# Binding the helices and tail of a gp6-like connector protein

The phage gp6-like head-tail connector protein from Sphingobacterium posed a mixed chemical problem. Its binding site combined a helical face of small, weakly polar side chains, an acidic rim, a few aromatic rings and a tail ending in hydrophobic residues. A binder had to cover the nonpolar surfaces while finding partners for the charges and backbone groups between them.

Target sequence: MAFPTLEEVKAHMNLTGIDDFDMILDMYLQAAKADAENISGRNFSNPLDENYEEPNSSIKVAILTRVATSFDCRQDNDEEGQKEAVNASIFIFRQYSKRPIF

Starting minibinder, 85 residues: SMPASKFARLFRENKHLAKAVVKYGFELEDAIKNDRSPKEILDLLEVFRDKMVAFGDVMGISDKDIEFMINRVKKQVKAKEDYLQ

Modelled complex:
């Protein structure tokens, strides 16, 4: 299964068929996908890349949780909650890094 | 208001698990950066593993995916230990 799509994110948030938030949700989603790939050193987007691999449950859950929580925190003006969700995702992505830890 | 995502609800209800993952993830990284002993690093890795499993059980991360990550770190720590002897 590929990276979570905007439509998959919207389905998890009960926003199917509602377009009002697409720009902000896509912004959170693209940031999370970029962090997942950049931090892990893996390619989850292009199956033709020699480094391509399917995202596992850790990567998928980290992305979905971060996007959904960031959206909710923005509506509630909860900057700390958003930072916590982003930070949790970053530490999860780091654990899947291909880079040597030493 | 619209119902929160299952993922957002579970995360907000279990912030203590997320905070533990971040805390012990940072402590593990700090121990590696500061060249703590392999035993100290492996002990921290086990604590981090436990926190990731607890968090993953709530959030739907499989134990297999967590163990893959943990075993990769263990191999690198043990390889460094062998090099230093």
């Amino acid at each position: 299964m590929a990276f979570p799509t905007l439509e998959e994110v919207k389905a998890h948030m009960n926003l199917t068929g509602i377009d009002d938030f697409d720009m902000i949700l896509d912004m959170y989603l693209q940031a999370a996908k970029a962090d997942a790939e950049n931090i892990s050193g893996r390619n989850f987007s292009n199956p033709l890349d020699e480094n391509y691999e399917e995202p596992n449950s850790s990567i998928k859950v980290a992305i979905l949780t971060r996007v959904a929580t960031s959206f909710d925190c923005r509506q509630d003006n909860d900057e700390e909650g958003q930072k916590e969700a982003v930070n949790a995702s970053i530490f999860i992505f780091r654990q899947y890094s291909k880079r040597p830890i030493f | 208001s619209m119902p929160a995502s299952k993922f957002a609800r579970l995360f907000r209800e279990n912030k203590h698990l997320a905070k533990a993952v971040v805390k012990y993830g940072f402590e593990l990284e700090d121990a590696i950066k500061n060249d703590r002993s392999p035993k100290e690093i492996l002990d921290l890795l086990e604590v981090f593993r436990d926190k990731m499993v607890a968090f993953g059980d709530v959030m739907g991360i499989s134990d297999k995916d967590i163990e893959f990550m943990i075993n990769r770190v263990k191999k690198q720590v043990k390889a460094k230990e062998d090099y230093l002897q």

All structures and binding outcomes described here were predicted by computation, and none was measured. In each round, a script made one or more changes to the best design so far, called the reference. Changed positions always refer to the binder.

## The target's tail and helical face

Round 1 changed V to E at position 77, in helix 4, where the valine lay against the target's last residue, F102. The predicted effect was strongly negative, and the starting design remained the reference. The variant could not be placed reliably on the target. A carboxylate was probably a poor partner for the phenyl ring, since burying a charge costs favorable interactions with water.

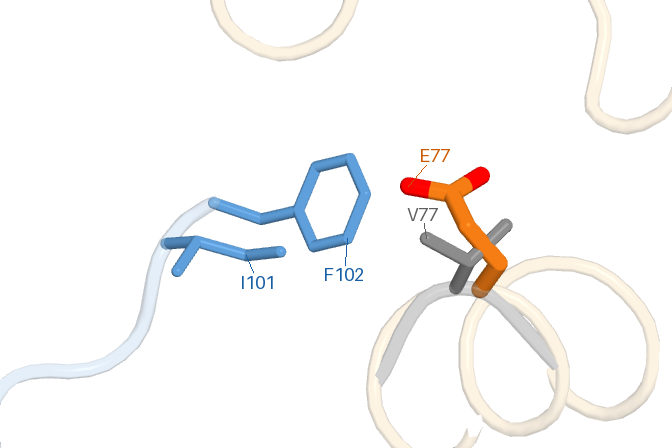
V to E at position 77, overlaid on the reference pose, with the old side chain gray, the new one orange and target I101 and F102 blue. These views use one predicted model apiece and draw its polar contacts as dashes; the discussion ignores those that don't recur across predictions.

Round 2 made three changes in helix 2: K to H at position 19, V to S at position 22 and E to Y at position 29. K19 had formed a salt bridge with target E84, V22 had touched target N87, A88 and F91, and E29 had met target F91 and paired with R94. The set was predicted to weaken binding and was dropped. H19 had no lasting partner, S22 hydrogen-bonded to the backbone of target A88, and Y29 leaned on target R94. Binder F11 also lost target A88. The missing ion pairs and reduced nonpolar packing may both have contributed.

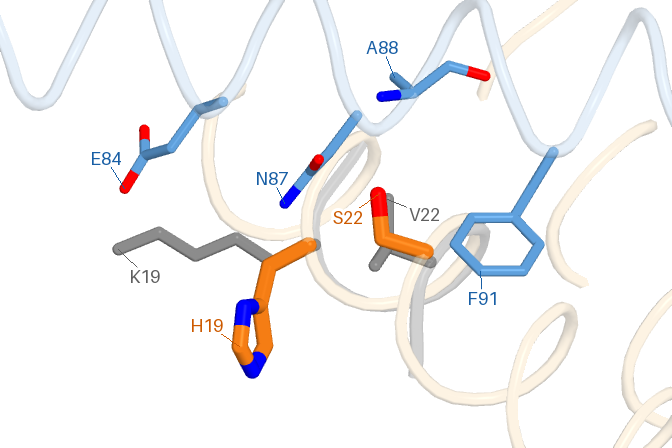
V to S at position 22 and K to H at position 19, with target E84, N87, A88 and F91.

Round 3 combined F to Y at position 7, F to L at position 11 and A to E at position 79. In helix 1, F7 had rested on target H12, L64 and T65, while F11 spanned target T65, T69, E84, A85 and A88. A79, in helix 4, had no regular contact. The predicted effect was negative, so the reference stood. No dependable pose emerged. An added hydroxyl or a lost ring could have spoiled the fit of helix 1, but neither was tested alone.

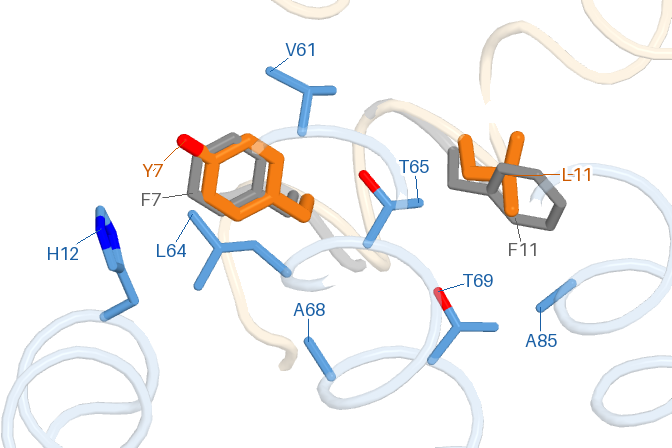
F to Y at position 7 and F to L at position 11, with target H12, L64, T65, T69 and A85.

Round 4 changed D to N at position 65, in helix 4. The aspartate had touched target N56, hydrogen-bonded to the side chain and backbone of target S57, and used its own backbone to bond with target Y96. Predicted binding was about the same, and D65 stayed. The asparagine kept a hydrogen bond to S57 in a shifted pose, in which helix 1 rearranged its packing and binder K15 paired with target D72. These gains may have offset the losses.

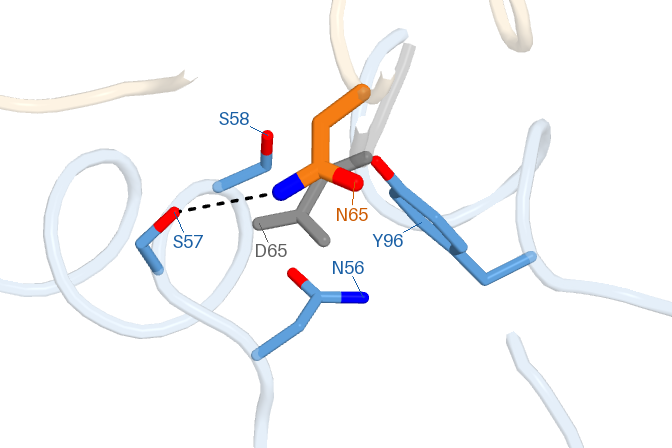
D to N at position 65, with target N56, S57, S58 and Y96.

## The charged rim

Round 5 changed R to K at position 12, in helix 1, where the arginine had formed a salt bridge with target D76. This was predicted to strengthen binding, and the variant became the reference. The lysine paired with target D72 instead, and binder P3 came to rest against the same aspartate. With the charge unchanged, the likely explanation was geometry: the shorter side chain may have suited D72 and let the binder's N-terminus settle nearby.

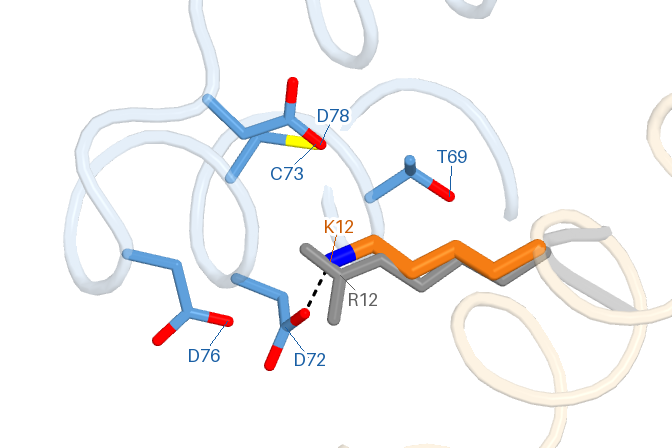
R to K at position 12, with target T69, D72, C73, D76 and D78.

Round 6 changed E to D at position 29, shortening the helix 2 side chain that paired with target R94. The predicted effect was neutral, and the glutamate was retained. Aspartate made the same salt bridge, which suggested that the flexible arginine could accommodate an acid of either length.

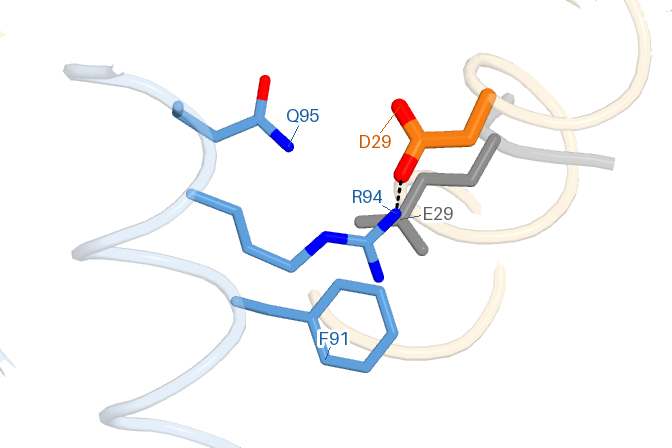
E to D at position 29, with target F91, R94 and Q95.

Round 7 brought together A to Y at position 8, K to R at position 12 and K to Y at position 15. A8, in helix 1, had sat against target A68 and T69. K12 had paired with target D72, and K15, in helix 2, with target E84. The combination was predicted to weaken binding greatly and was discarded. Y8 lay against target T69, D72 and C73, both tyrosines hydrogen-bonded to target D78, and R12 returned to target D76. Binder F11 lost target A88, however, and binder M59 lost target T65. The added bulk may have disturbed the nonpolar packing, although the set also removed the E84 salt bridge and undid round 5.

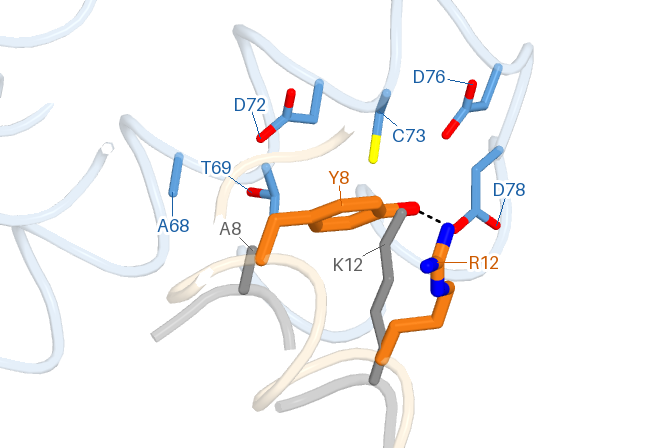
A to Y at position 8 and K to R at position 12, with target A68, T69, D72, C73, D76 and D78.

## The binder's loop and its flanking helices

Round 8 changed S to K at position 62, in the loop between helices 3 and 4. The serine had hydrogen-bonded to target S57 through both its backbone and its side chain. The predicted effect was positive, and K62 was carried forward. The backbone bond survived, while packing against S57 replaced the side-chain bond. A longer side chain may have covered this spot more usefully than a small hydroxyl, which water could also satisfy.

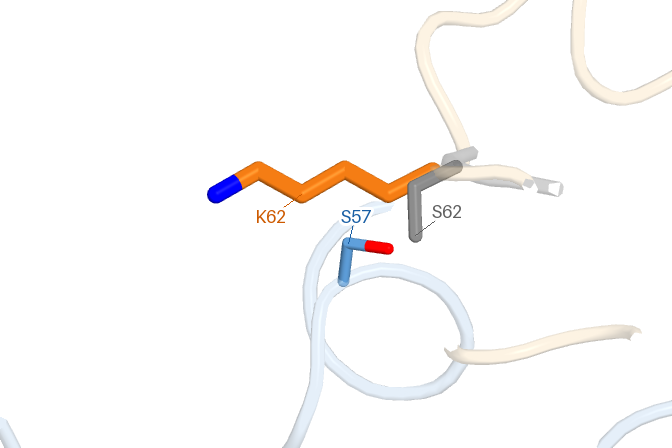
S to K at position 62, with target S57.

Round 9 reversed that charge with K to E at position 62, replacing the lysine that lay on target S57. Predicted binding hardly moved, and the reference kept its lysine. Glutamate reproduced both the backbone bond and the packing, so the methylene groups shared by these residues probably mattered more than the sign of the charge.

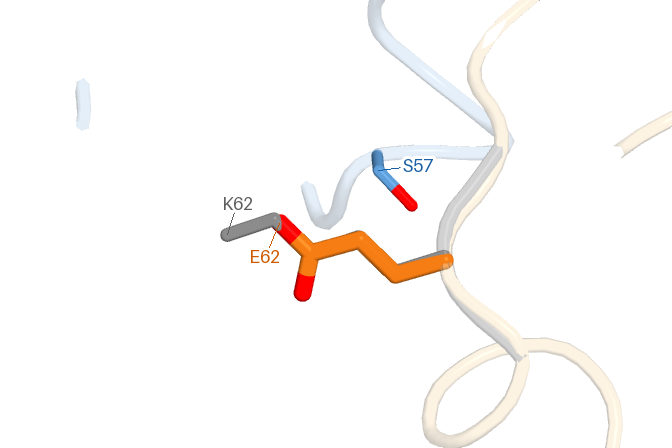
K to E at position 62, with target S57.

Round 10 changed I to V at position 61, F to N at position 68 and R to M at position 72. The loop residue I61 had touched target S58 and V61. In helix 4, F68 had met target Y96, and R72 had hydrogen-bonded to the backbone of target S97, K98 and R99, despite the nearby positive charge of target R42. The predicted effect was large and negative, and none of the changes was kept. The binder took a different pose, with its V61 against target S57 and K60, N68 without a stable partner and M72 only grazing target Q95. Methionine cannot donate arginine's hydrogen bonds, so release of the tail was a plausible cause, alongside the lost aromatic contact.

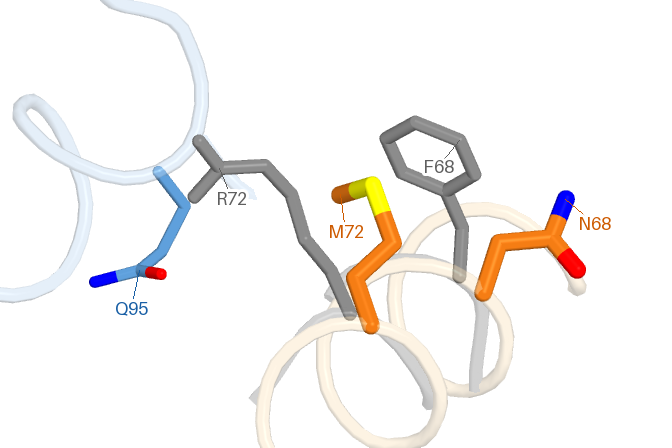
R to M at position 72 and F to N at position 68, with target Q95 and the old binder overlaid on the new pose.

Round 11 changed M to I at position 59, in helix 3, where methionine had reached target T65. The change was predicted to weaken binding sharply, and M59 stayed. Isoleucine touched target V61 instead. Binder F11 lost target T69, and target F91 exchanged its contact with binder F26 for one with F48. The shorter, branched side chain probably could not fill the same space, unsettling the packing farther away.

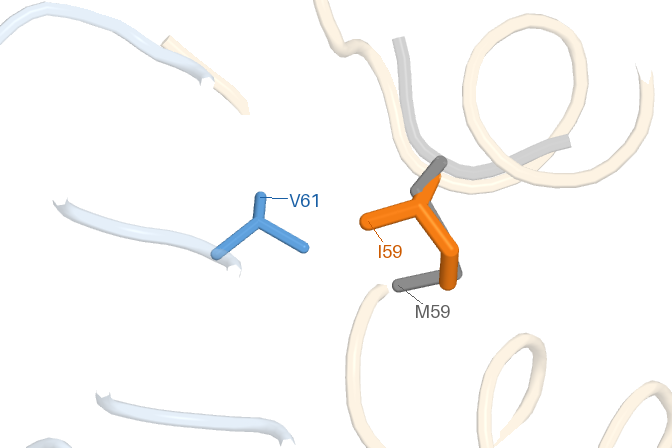
M to I at position 59, with target V61 and the old binder overlaid on the new pose.

## Packing between the helices

Round 12 tested A to Y at position 8 by itself, replacing the methyl group that faced target A68 and T69. The predicted effect was strongly negative, leaving the reference as it was. Tyrosine touched target A68 and D72 and hydrogen-bonded to the latter, but binder K12 lost its salt bridge there and binder F11 lost target A88. The ring seemed to gain its contacts at its neighbors' expense, which could also explain part of round 7.

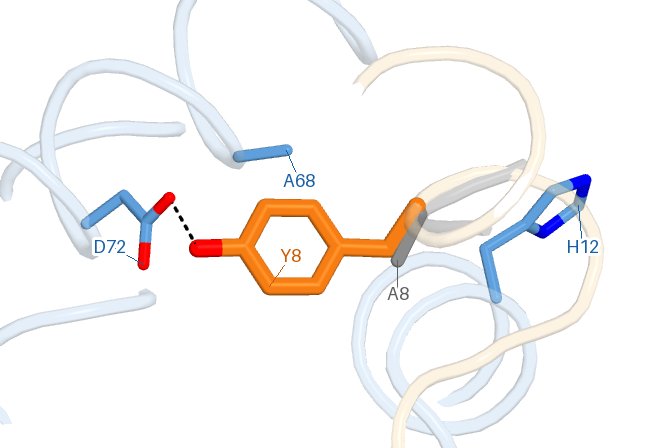
A to Y at position 8, with target H12, A68 and D72 and the old binder overlaid on the new pose.

Round 13 combined P to I at position 3, V to L at position 22 and K to S at position 51. P3, in the N-terminal loop, had touched target D72, and V22 had touched target A88 and F91. K51, in helix 3, had no consistent partner. Together the changes were predicted to strengthen binding, and all three entered the reference. I3 only brushed D72, L22 lay against F91, and S51 remained unengaged. Binder V21 and F48 also joined the packing around target F91, while binder S1 hydrogen-bonded to target D72. Fuller enclosure of F91 was a plausible reason, though no single change could be credited.

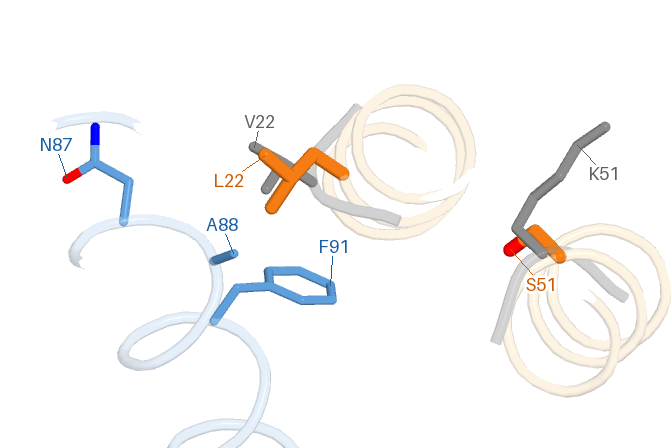
V to L at position 22 and K to S at position 51, with target N87, A88 and F91.

Round 14 changed M to L at position 59, the residue resting on target T65. A large negative effect was predicted, and methionine was again retained. Leucine made only marginal contact with target V61 and T65. Binder E29 gained contact with target F91, but V21 lost it, and binder S1 lost its bond to target D72. Taken with round 11, this suggested that hydrophobicity was insufficient without methionine's unbranched reach.

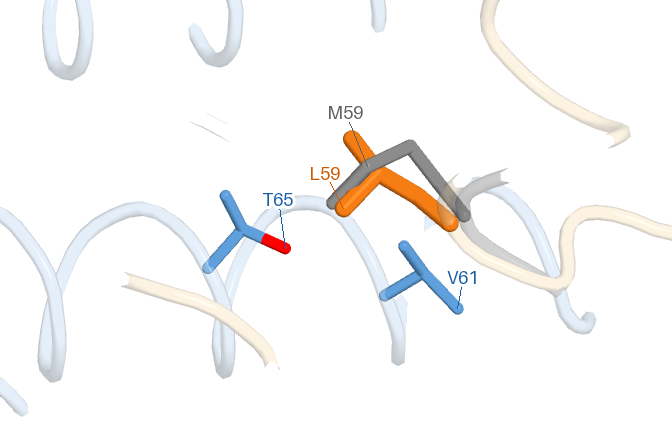
M to L at position 59, with target V61 and T65.

Round 15 changed A to Y at position 8, G to V at position 56 and K to R at position 74. A8 had faced target A68 and T69, whereas G56 in helix 3 and K74 in helix 4 had no persistent target contacts. The set was predicted to weaken binding severely and was not adopted. Without a reliable pose, contacts could not explain the result. Tyrosine was the leading suspect given round 12, though the other changes may have added to the loss.

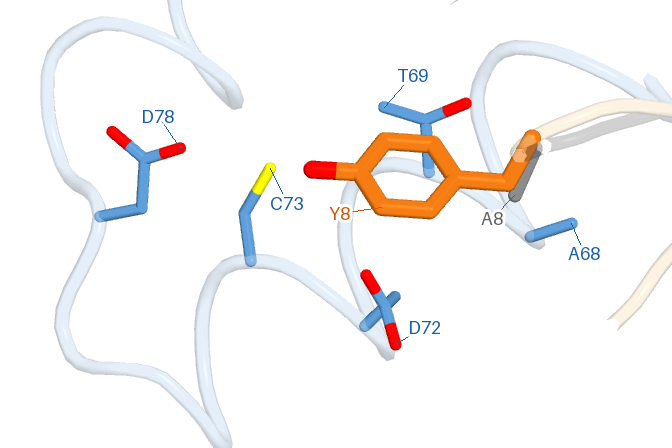
A to Y at position 8, overlaid on the reference pose, with target A68, T69, D72, C73 and D78.

## The patch around target S57 and V61

Round 16 changed I to M at position 61, where the loop's isoleucine had covered target S58 and V61. The predicted effect was neutral, so I61 remained. Methionine kept both partners and also reached target I92. Binder F7 gained target V61 and binder M52 gained target I92, while binder F68 lost target Y96. The patch apparently accepted another hydrophobic residue of similar size, with gains and losses roughly balanced.

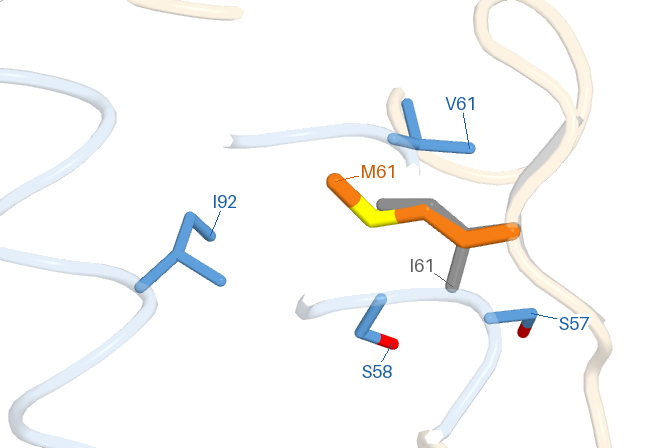
I to M at position 61, with target S57, S58, V61 and I92.

Round 17 combined K to H at position 12, I to S at position 61 and K to Y at position 62. K12 had paired with target D72, I61 had touched target S58 and V61, and K62 had engaged target S57. The predicted effect was strongly negative, and the reference was kept. No trustworthy arrangement of the complex was obtained. A mostly neutral histidine would make a poor salt bridge and serine would offer little nonpolar surface, but the individual effects could not be separated.

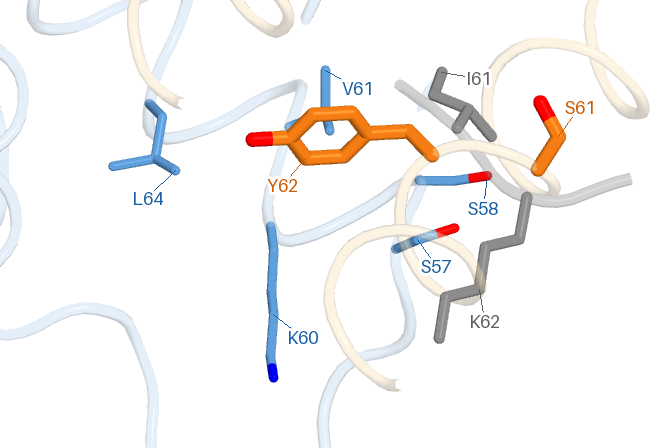
I to S at position 61 and K to Y at position 62, overlaid on the reference pose, with target S57, S58, K60, V61 and L64.

## The whole interface

The best design in the series was the round 13 variant, which was predicted to bind far better than the start. It carried P to I at position 3, R to K at position 12, V to L at position 22, K to S at position 51 and S to K at position 62.

Final sequence: SMIASKFARLFKENKHLAKAVLKYGFELEDAIKNDRSPKEILDLLEVFRDSMVAFGDVMGIKDKDIEFMINRVKKQVKAKEDYLQ

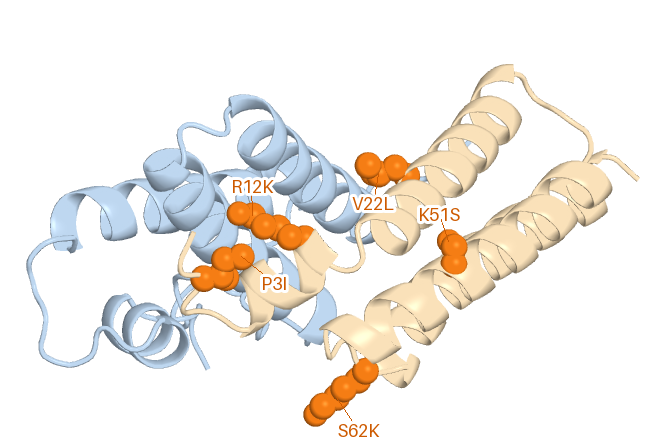
The final complex, with the target pale blue, the binder pale orange and side chains that differ from the start as orange spheres.

On the target's helical face, the predictions favored closely fitted nonpolar side chains: a small residue at binder position 8, unbranched methionine at 59, and isoleucine or methionine at 61. Phenylalanines at 7 and 11 and leucine at 22, part of a cluster around target F91, also appeared suitable, although these positions were only varied in combinations.

At the rim, the predictions favored lysine over arginine at binder position 12, facing target D72. They accepted either acid at 29, aspartate or asparagine at 65, and a long side chain of either charge at 62. The best design also kept K15 paired with target E84, R72 bonded to the tail's backbone, and nonpolar V77 against target F102.

The clearest things to avoid, according to the predictions, were an acid at position 77, a bulky ring at 8 and a branched substitute at 59. Sets of changes that removed aromatic packing or charged contacts also fared poorly, and new hydrogen bonds did not appear to compensate for a disturbed fit.